# A minibinder on the helical surface of a thermonuclease family protein

The surface this binder covers is built from helices and neighbouring loops, where aromatic rings and small alanines lie beside polar side chains and exposed backbone. It belongs to the target, a thermonuclease family protein from Qingshengfaniella alkalisoli. All structures and outcomes here are computed, and none is measured at the bench.

Target sequence: MVRAPHLVGLLSAGLLAACTYPPPPPAPGLSTCTVNRVVDGDTVNISCSGRAAENARIIGYDTPETFEPRCTGEAAAGAAATAYLRHMLDAATTITVVPSGDRDRYGRPLIRLETDGQDVAGWMVTAGHAERYSGGRRPDWCAAG

Starting binder, 86 residues: SKEAEKIAKYAKRFNEFMANKPPGKIKEFAKKLYKIFEKVLKNKKDKKKLQEIFKKDPKLYKKLKFLLYIALGQEKTDKKLAEFLQ

Co-folded model of the target and the binder:
């Protein structure tokens, strides 16, 4: 006496699991970006395929301003943050630009930046040159005194 | 001269460590490198040897510089690099 065909259901379960967990397709891979230079502690100039070079904001953190600082302390801290980012990129073998797909109100692309697999925002914050920032009120870089 | 060659060896491995290790382990690696670098600063022969290595491979100097920033922060690193370059 041959067993009933209960085994058909196992194939369906395998297909459902594959559909539930595949990673999303990568963003269109034809757009590649390189960093041309550091502009300041949270801004780099980038070139992406098919677009002119432009300044991009690195998201996830805020650094002191170098262009219009509110005090001499902010100016000094901004120069230090800029130098640290520059040294980090100078030491890197691989620099990866990850566009968010968004632009800020000035038209700059919003990007994440990685060096040799390490998140730049995390390193800038851990080094004391930046604070975590996701929007809203910027840190007061002059309050330290 | 053994200490100068150790620094060069550590600097060559920096990007491998960045790619494969968590931040805490990278910081430990940088602190070990700093201890060796301090010994180099105190020995004129080792200091000159390391300077010659970096002249031949400026990329290694860039890697050392950032490793020192990780280990020491900016102010101490700038002082130690000034001492190294004099």
């Amino acid at each position: 006496m041959v067993r009933a065909p209960h085994l058909v259901g196992l194939l369906s379960a395998g297909l459902l699991a594959a559909c539930t967990y595949p990673p999303p397709p990568p963003a269109p891979g034809l757009s590649t970006c390189t960093v041309n230079r550091v502009v300041d502690g949270d801004t780099v100039n980038i070139s992406c395929s098919g677009r002119a070079a432009e300044n991009a904001r690195i998201i996830g953190y805020d650094t002191p301003e170098t262009f219009e600082p509110r005090c001499t302390g902010e100016a000094a801290a901004g120069a230090a943050a800029t130098a640290y980012l520059r040294h980090m990129l100078d030491a890197a073998t691989t620099i990866t630009v990850v566009p968010s797909g968004d632009r800020d109100r000035y038209g700059r692309p919003l990007i994440r930046l990685e060096t040799d697999g390490q998140d730049v925002a995390g390193w800038m914050v851990t080094a004391g040159h930046a604070e975590r920032y996701s929007g809203g009120r910027r840190p007061d870089w002059c309050a330290a005194g | 001269s053994k200490e100068a060659e150790k620094i060069a060896k550590y600097a060559k491995r920096f990007n491998e460590f960045m790619a494969n290790k968590p931040p805490g382990k990278i910081k430990e690696f940088a602190k070990k490198l700093y201890k060796i670098f301090e010994k180099v600063l105190k020995n004129k022969k080792d200091k000159k040897k390391l300077q010659e290595i970096f002249k031949k491979d400026p990329k290694l100097y860039k890697k050392l510089k950032f490793l020192l920033y990780i280990a020491l922060g900016q102010e101490k690193t700038d002082k130690k690099l000034a001492e190294f370059l004099q």

Initially, the binder's fourth helix lies across target Tyr84, His87, Met88 and Ala91, while its first two helices and their connecting loop meet the region around target Asp116, Gln118 and Trp123. Each variant changes the incumbent, the best binder so far, and is compared with it.

## The fourth helix and target His87

As a result of p.Tyr69Phe, predicted affinity rises sharply. Binder Tyr69 rests against target Tyr84 and His87 and hydrogen-bonds to the latter. Phenylalanine, lacking the hydroxyl, keeps the packing and adds target Ala83, suggesting that a nonpolar ring suits this spot. Binder Gln74 now bonds to target His87, although some contacts with target Asp116 and Gln118 disappear. This variant becomes the incumbent.

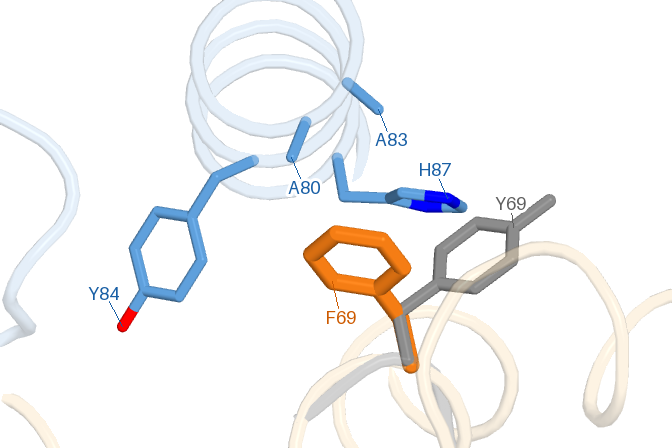
Old (gray) and new (orange) side chains of p.Tyr69Phe appear beside target Ala80, Ala83, Tyr84 and His87 (blue), with the old binder laid onto the new pose. These views use one predicted model apiece and draw its polar contacts as dashes; the text follows the consensus of the predictions, so the two can differ.

## The binder's loop and the target backbone near Asp90

Against the target, p.Lys21Gly is a predicted step back from the incumbent. Both residues only graze target Trp123 from the binder's loop, so the contacts do not explain the loss.

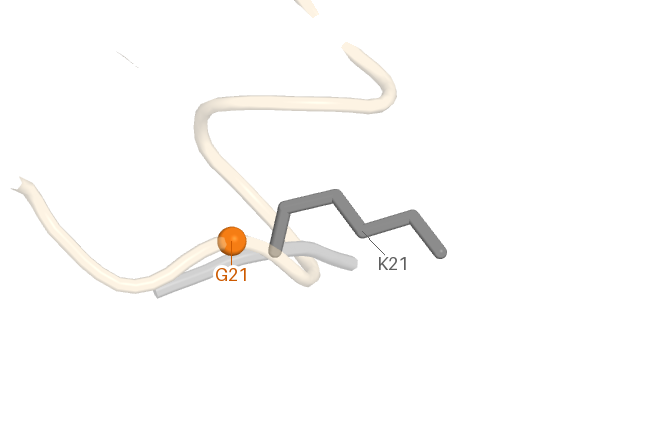
The change p.Lys21Gly is shown with no target residue near enough to draw.

The change p.Lys59Gln is expected to make binding neither tighter nor looser. From the fourth helix, lysine hydrogen-bonds to the backbone of target Asp90 and Ala92. Glutamine also reaches that of Ala91, without evident benefit, and lysine stays.

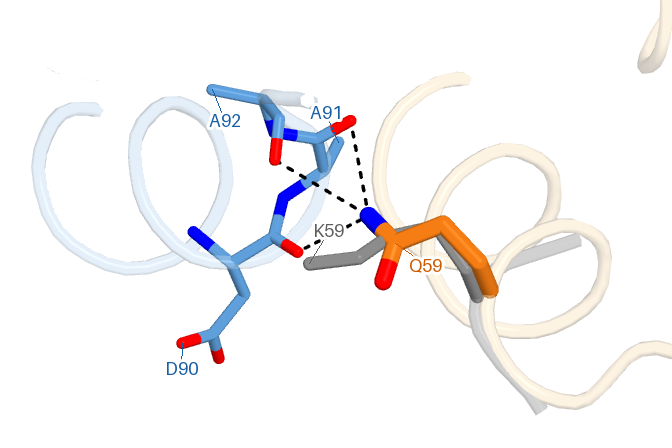
Target Asp90, Ala91 and Ala92 are drawn around p.Lys59Gln.

Grafting p.Pro23Lys onto the incumbent loosens its modelled grip. The loop proline lies against target Trp123, Thr126 and Ala127, whereas lysine misses Trp123. Proline rings often sit well on aromatic faces, so losing this contact without a replacement may be the cost.

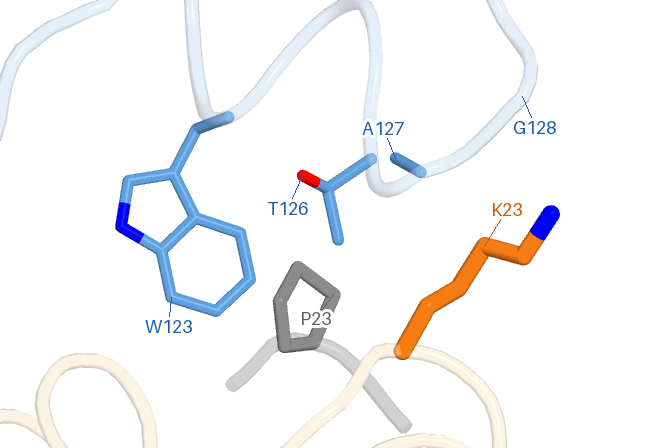
The change p.Pro23Lys appears with target Trp123, Thr126, Ala127 and Gly128.

## The fourth helix's aromatic patch and the first helix

Under p.Asn20His, p.Lys59Arg and p.Phe66Asn, the interface is predicted to become much weaker. In the incumbent, binder Asn20 brushes target Gln118, binder Lys59 bonds to target backbone, and binder Phe66 nestles among target Tyr84, His87, Met88 and Ala91. The variant cannot be placed reliably, and the effects of its changes cannot be separated.

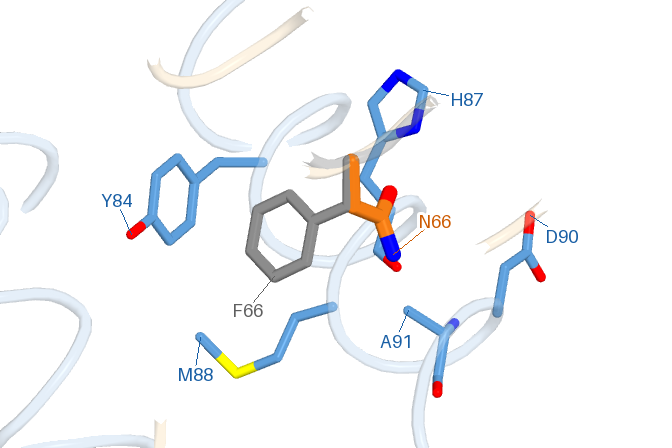
Overlaid on the earlier pose, p.Phe66Asn appears with target Tyr84, His87, Met88, Asp90 and Ala91.

The computed outcome of p.Lys21Arg, p.Phe66Val and p.Phe69Met is a greatly destabilized complex. Both binder rings that meet target Tyr84 and His87 give way to nonaromatic side chains. That plausibly matters more than the loop change, but there is no dependable pose to confirm it.

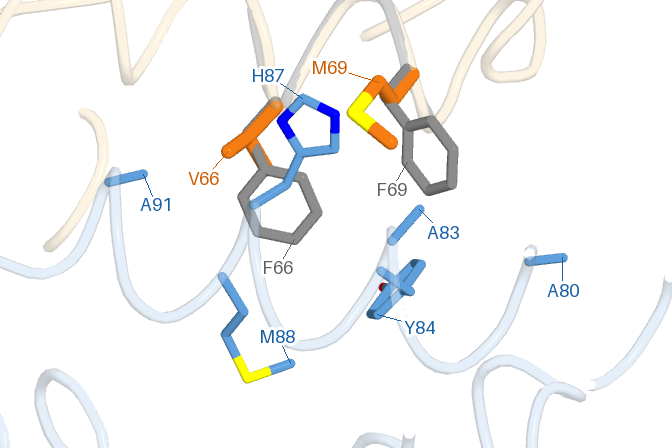
Overlaid on the earlier pose, p.Phe66Val and p.Phe69Met appear near target Ala83, Tyr84, His87, Met88 and Ala91.

With p.Ala19Ile, predicted affinity falls. Binder Ala19, in the first helix, hydrogen-bonds through its backbone to target Gln118, while isoleucine merely skims target Asp116 and Gln118. Its branched bulk may hold the backbone out of position.

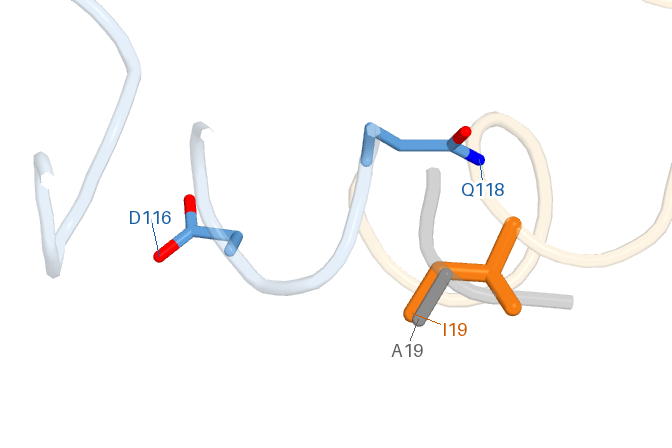
Target Asp116 and Gln118 are drawn beside p.Ala19Ile.

Compared with the incumbent, p.Phe66Thr is a large predicted regression. No trustworthy pose emerges, and this time position 66 alone is responsible. A short, polar threonine probably cannot cover the surface that phenylalanine spans between target Tyr84 and Ala91.

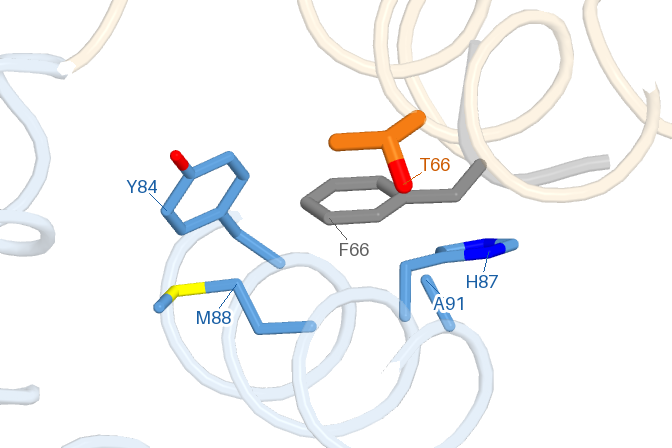
The change p.Phe66Thr appears with target Tyr84, His87, Met88 and Ala91.

The change p.Ile70Val leaves predicted binding about as tight as before. Either side chain only brushes target Tyr84 from the fourth helix, so trimming a carbon presumably costs little. Isoleucine stays.

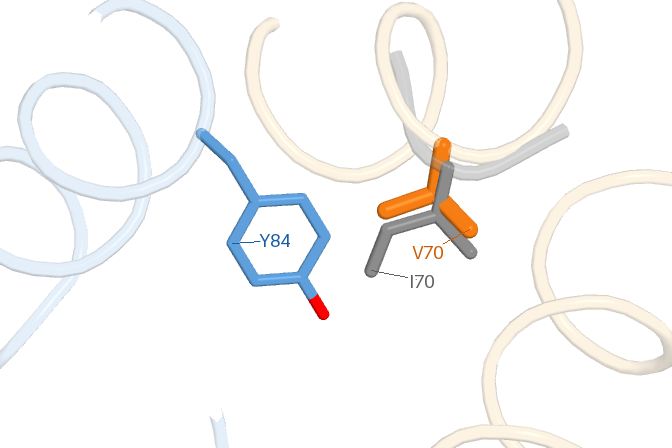
Target Tyr84 is drawn beside p.Ile70Val.

Putting p.Phe66Lys into the incumbent greatly loosens its modelled grip. The ring's packing gives way to no reliable arrangement at all. Lysine is long, but flexible and charged, and likely a poor substitute against target Met88 and its neighbours.

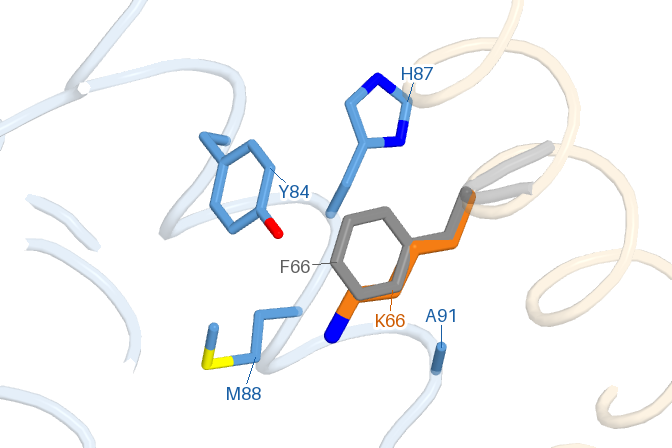
Overlaid on the earlier pose, p.Phe66Lys appears with target Tyr84, His87, Met88 and Ala91.

Under p.Asn15Thr, p.Met18Leu and p.Lys62Arg, the interface is expected to weaken severely. In the incumbent, binder Asn15 bonds to target Thr93, binder Met18 meets target Gln118 and Trp123, and binder Lys62 leans on target Asp90. The substitutions are chemically mild, and without a credible pose the cause remains open.

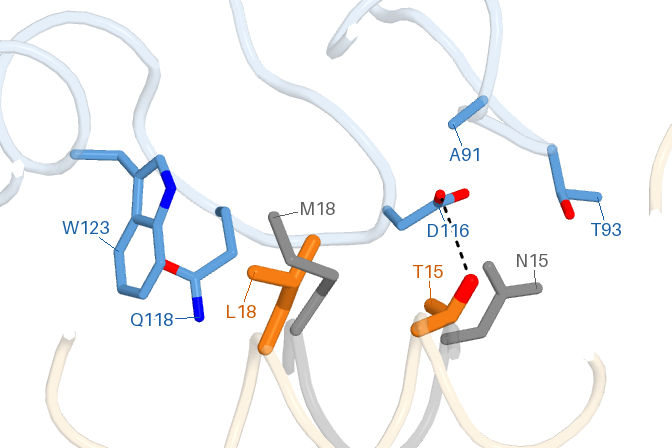
The changes p.Met18Leu and p.Asn15Thr appear with target Ala91, Thr93, Asp116, Gln118 and Trp123.

## Around target Trp123 and Thr93

Together, p.Lys21Gly, p.Pro23Lys and p.Lys63Arg stabilize the modelled complex. Binder Arg63, like the lysine before it, touches target Ala91 and bonds to Thr93. The loop's contacts shift: binder Lys23 holds only target Thr126, while binder Pro22 takes up target Trp123, Thr126 and Ala127. Binder Ile26 leaves the tryptophan.

Each loop change is unfavorable alone, so the gain may come from arginine or from the combination; no variant isolates p.Lys63Arg. All three pass into the new incumbent.

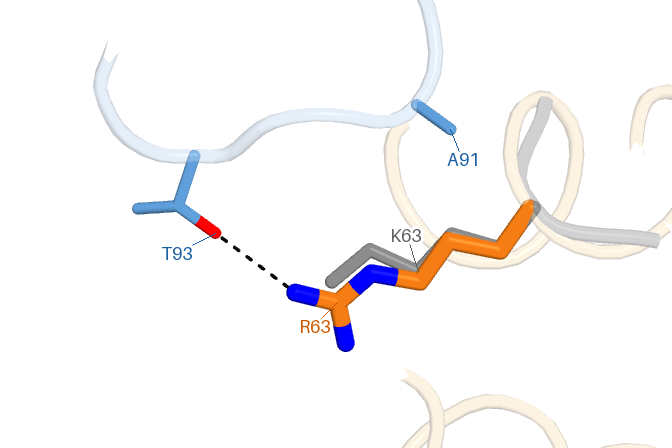
Target Ala91 and Thr93 are drawn beside p.Lys63Arg.

As a result of p.Met18Ala, predicted affinity increases. Alanine still sits against target Trp123, as methionine does. Binder Ile26 returns to that ring, the backbone of binder Ala19 bonds to target Gln118, and binder Arg63 bonds to the backbone of target Ala91. The smaller side chain may let the surfaces settle closer. This variant becomes the incumbent.

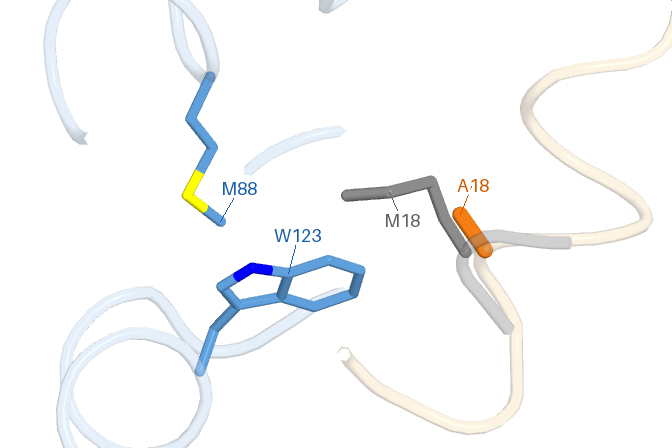
The change p.Met18Ala appears with target Met88 and Trp123.

Against the target, p.Ile26Arg is a large predicted setback. Arginine still reaches target Trp123 from the second helix, but binder Ala18 and Pro22 lose that ring as binder Phe14 and Ala19 gain it. A long, charged side chain seems to disturb the surrounding fit, despite a new bond from binder Asn20 to target Gln118.

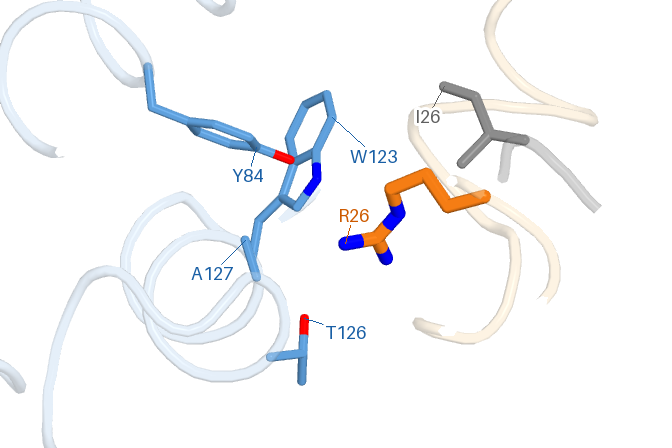
Target Tyr84, Trp123, Thr126 and Ala127 are drawn around p.Ile26Arg.

Combining p.Ala18Gly, p.Pro22Met and p.Lys59Met is expected to give a much looser binder. Glycine scarcely reaches target Trp123, binder Met22 finds no consistent partner, and binder Met59 touches target Ala91 and Ala92 without lysine's hydrogen bonds. Binder Arg63 also loses target Ala91. Any of these losses could contribute.

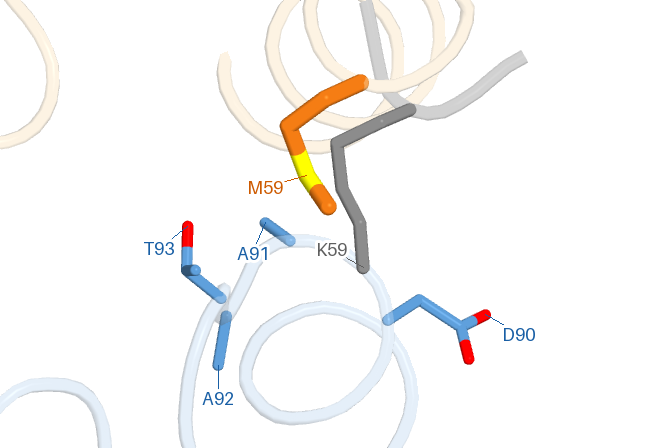
The change p.Lys59Met appears with target Asp90, Ala91, Ala92 and Thr93.

Grafting p.Ala18Asp onto the incumbent sharply weakens its predicted grip. Alanine's contact with target Trp123 dwindles to a graze, and binder Pro22 loses target Thr126 and Ala127. A carboxylate is costly to remove from water, which may explain its poor fit beside the ring.

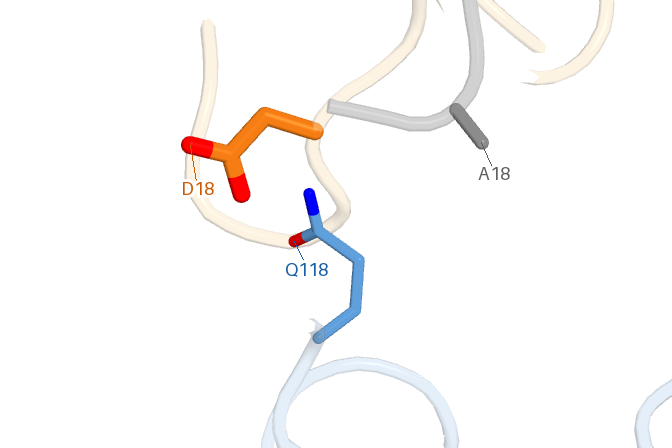
The change p.Ala18Asp appears near target Gln118, with the old binder laid onto the new pose.

## From target Thr126 and Gln118 to the aromatic patch

Under p.Lys23Gln, the modelled interface becomes neither stronger nor weaker. Glutamine keeps lysine's contact with target Thr126 and adds a bond to its backbone, perhaps merely replacing one with water. Lysine stays.

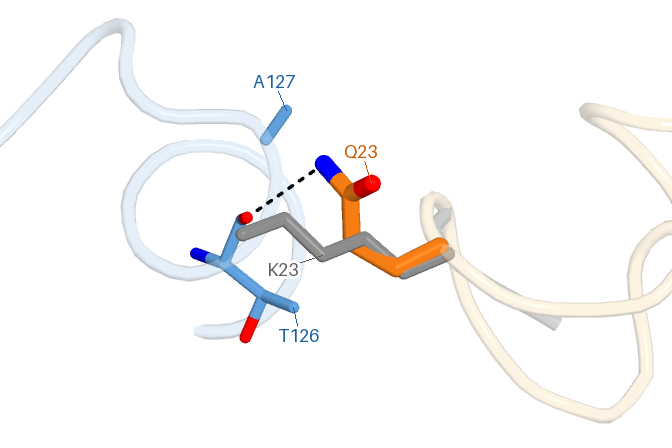
Target Thr126 and Ala127 are drawn beside p.Lys23Gln.

With p.Ala19Lys, the computed stability of the complex is essentially unchanged. The bond to target Gln118 uses the binder's backbone and survives, possibly because lysine, unlike isoleucine, is unbranched. Alanine stays.

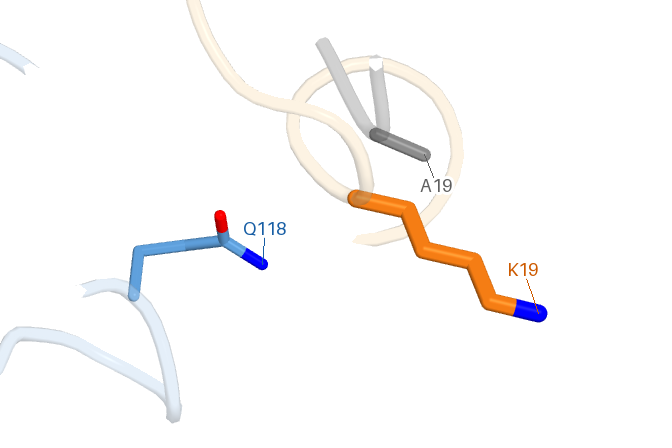
The change p.Ala19Lys appears with target Gln118.

Following p.Arg63Thr, p.Phe66Leu and p.Gln74His, predicted affinity drops steeply. In the incumbent, binder Arg63 bonds to target Ala91 and Thr93, binder Phe66 reaches target Trp123 as well as its earlier partners, and binder Gln74 hardly meets the target. The variant has no reliable placement. Losing the ring is a likely cause, though it is not isolated here.

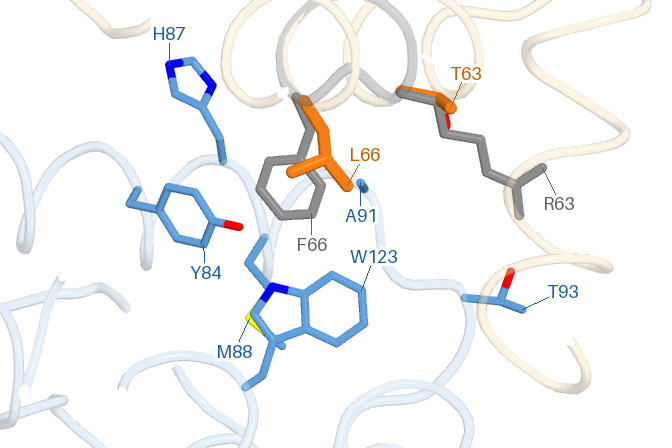
Overlaid on the earlier pose, p.Phe66Leu and p.Arg63Thr appear with target Tyr84, His87, Met88, Ala91, Thr93 and Trp123.

## The whole interface

The best design carries p.Met18Ala, p.Lys21Gly, p.Pro23Lys, p.Lys63Arg and p.Tyr69Phe. Its interface is modelled with confidence, and it is predicted to bind far better than the start.

Final binder: SKEAEKIAKYAKRFNEFAANGPKGKIKEFAKKLYKIFEKVLKNKKDKKKLQEIFKKDPKLYKRLKFLLFIALGQEKTDKKLAEFLQ

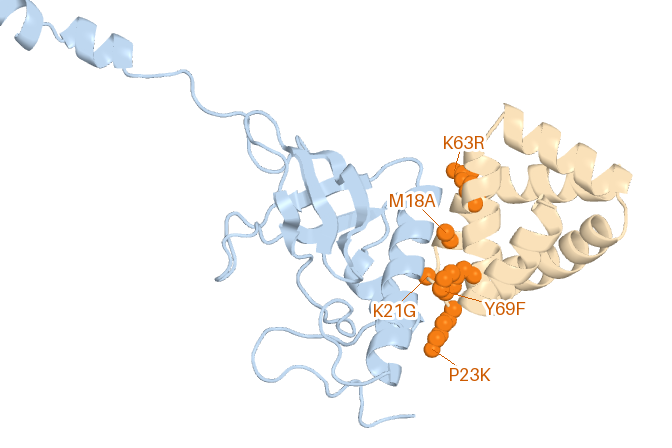
The final complex shows the target in pale blue and the binder in pale orange, with side chains that differ from the start as orange spheres.

The predictions favor phenylalanines at binder positions 66 and 69, covering the target helix around Tyr84 and His87. Every variant lacking Phe66 fares far worse, and at 69 the ring does much better without a hydroxyl. Nearby, binder Lys59 and Arg63 supply hydrogen bonds along target Asp90 to Thr93, with glutamine serving about as well at 59.

Around target Trp123, the predictions favor compact, nonpolar packing from binder Ala18, Pro22 and Ile26, with the backbone of binder residue 19 free to reach target Gln118. They disfavor aspartate at 18, isoleucine at 19 and arginine at 26. Extra hydrogen bonds from positions 23 and 59 bring no evident gain, so in these models the priority is a close, nonpolar fit against the target's aromatic rings.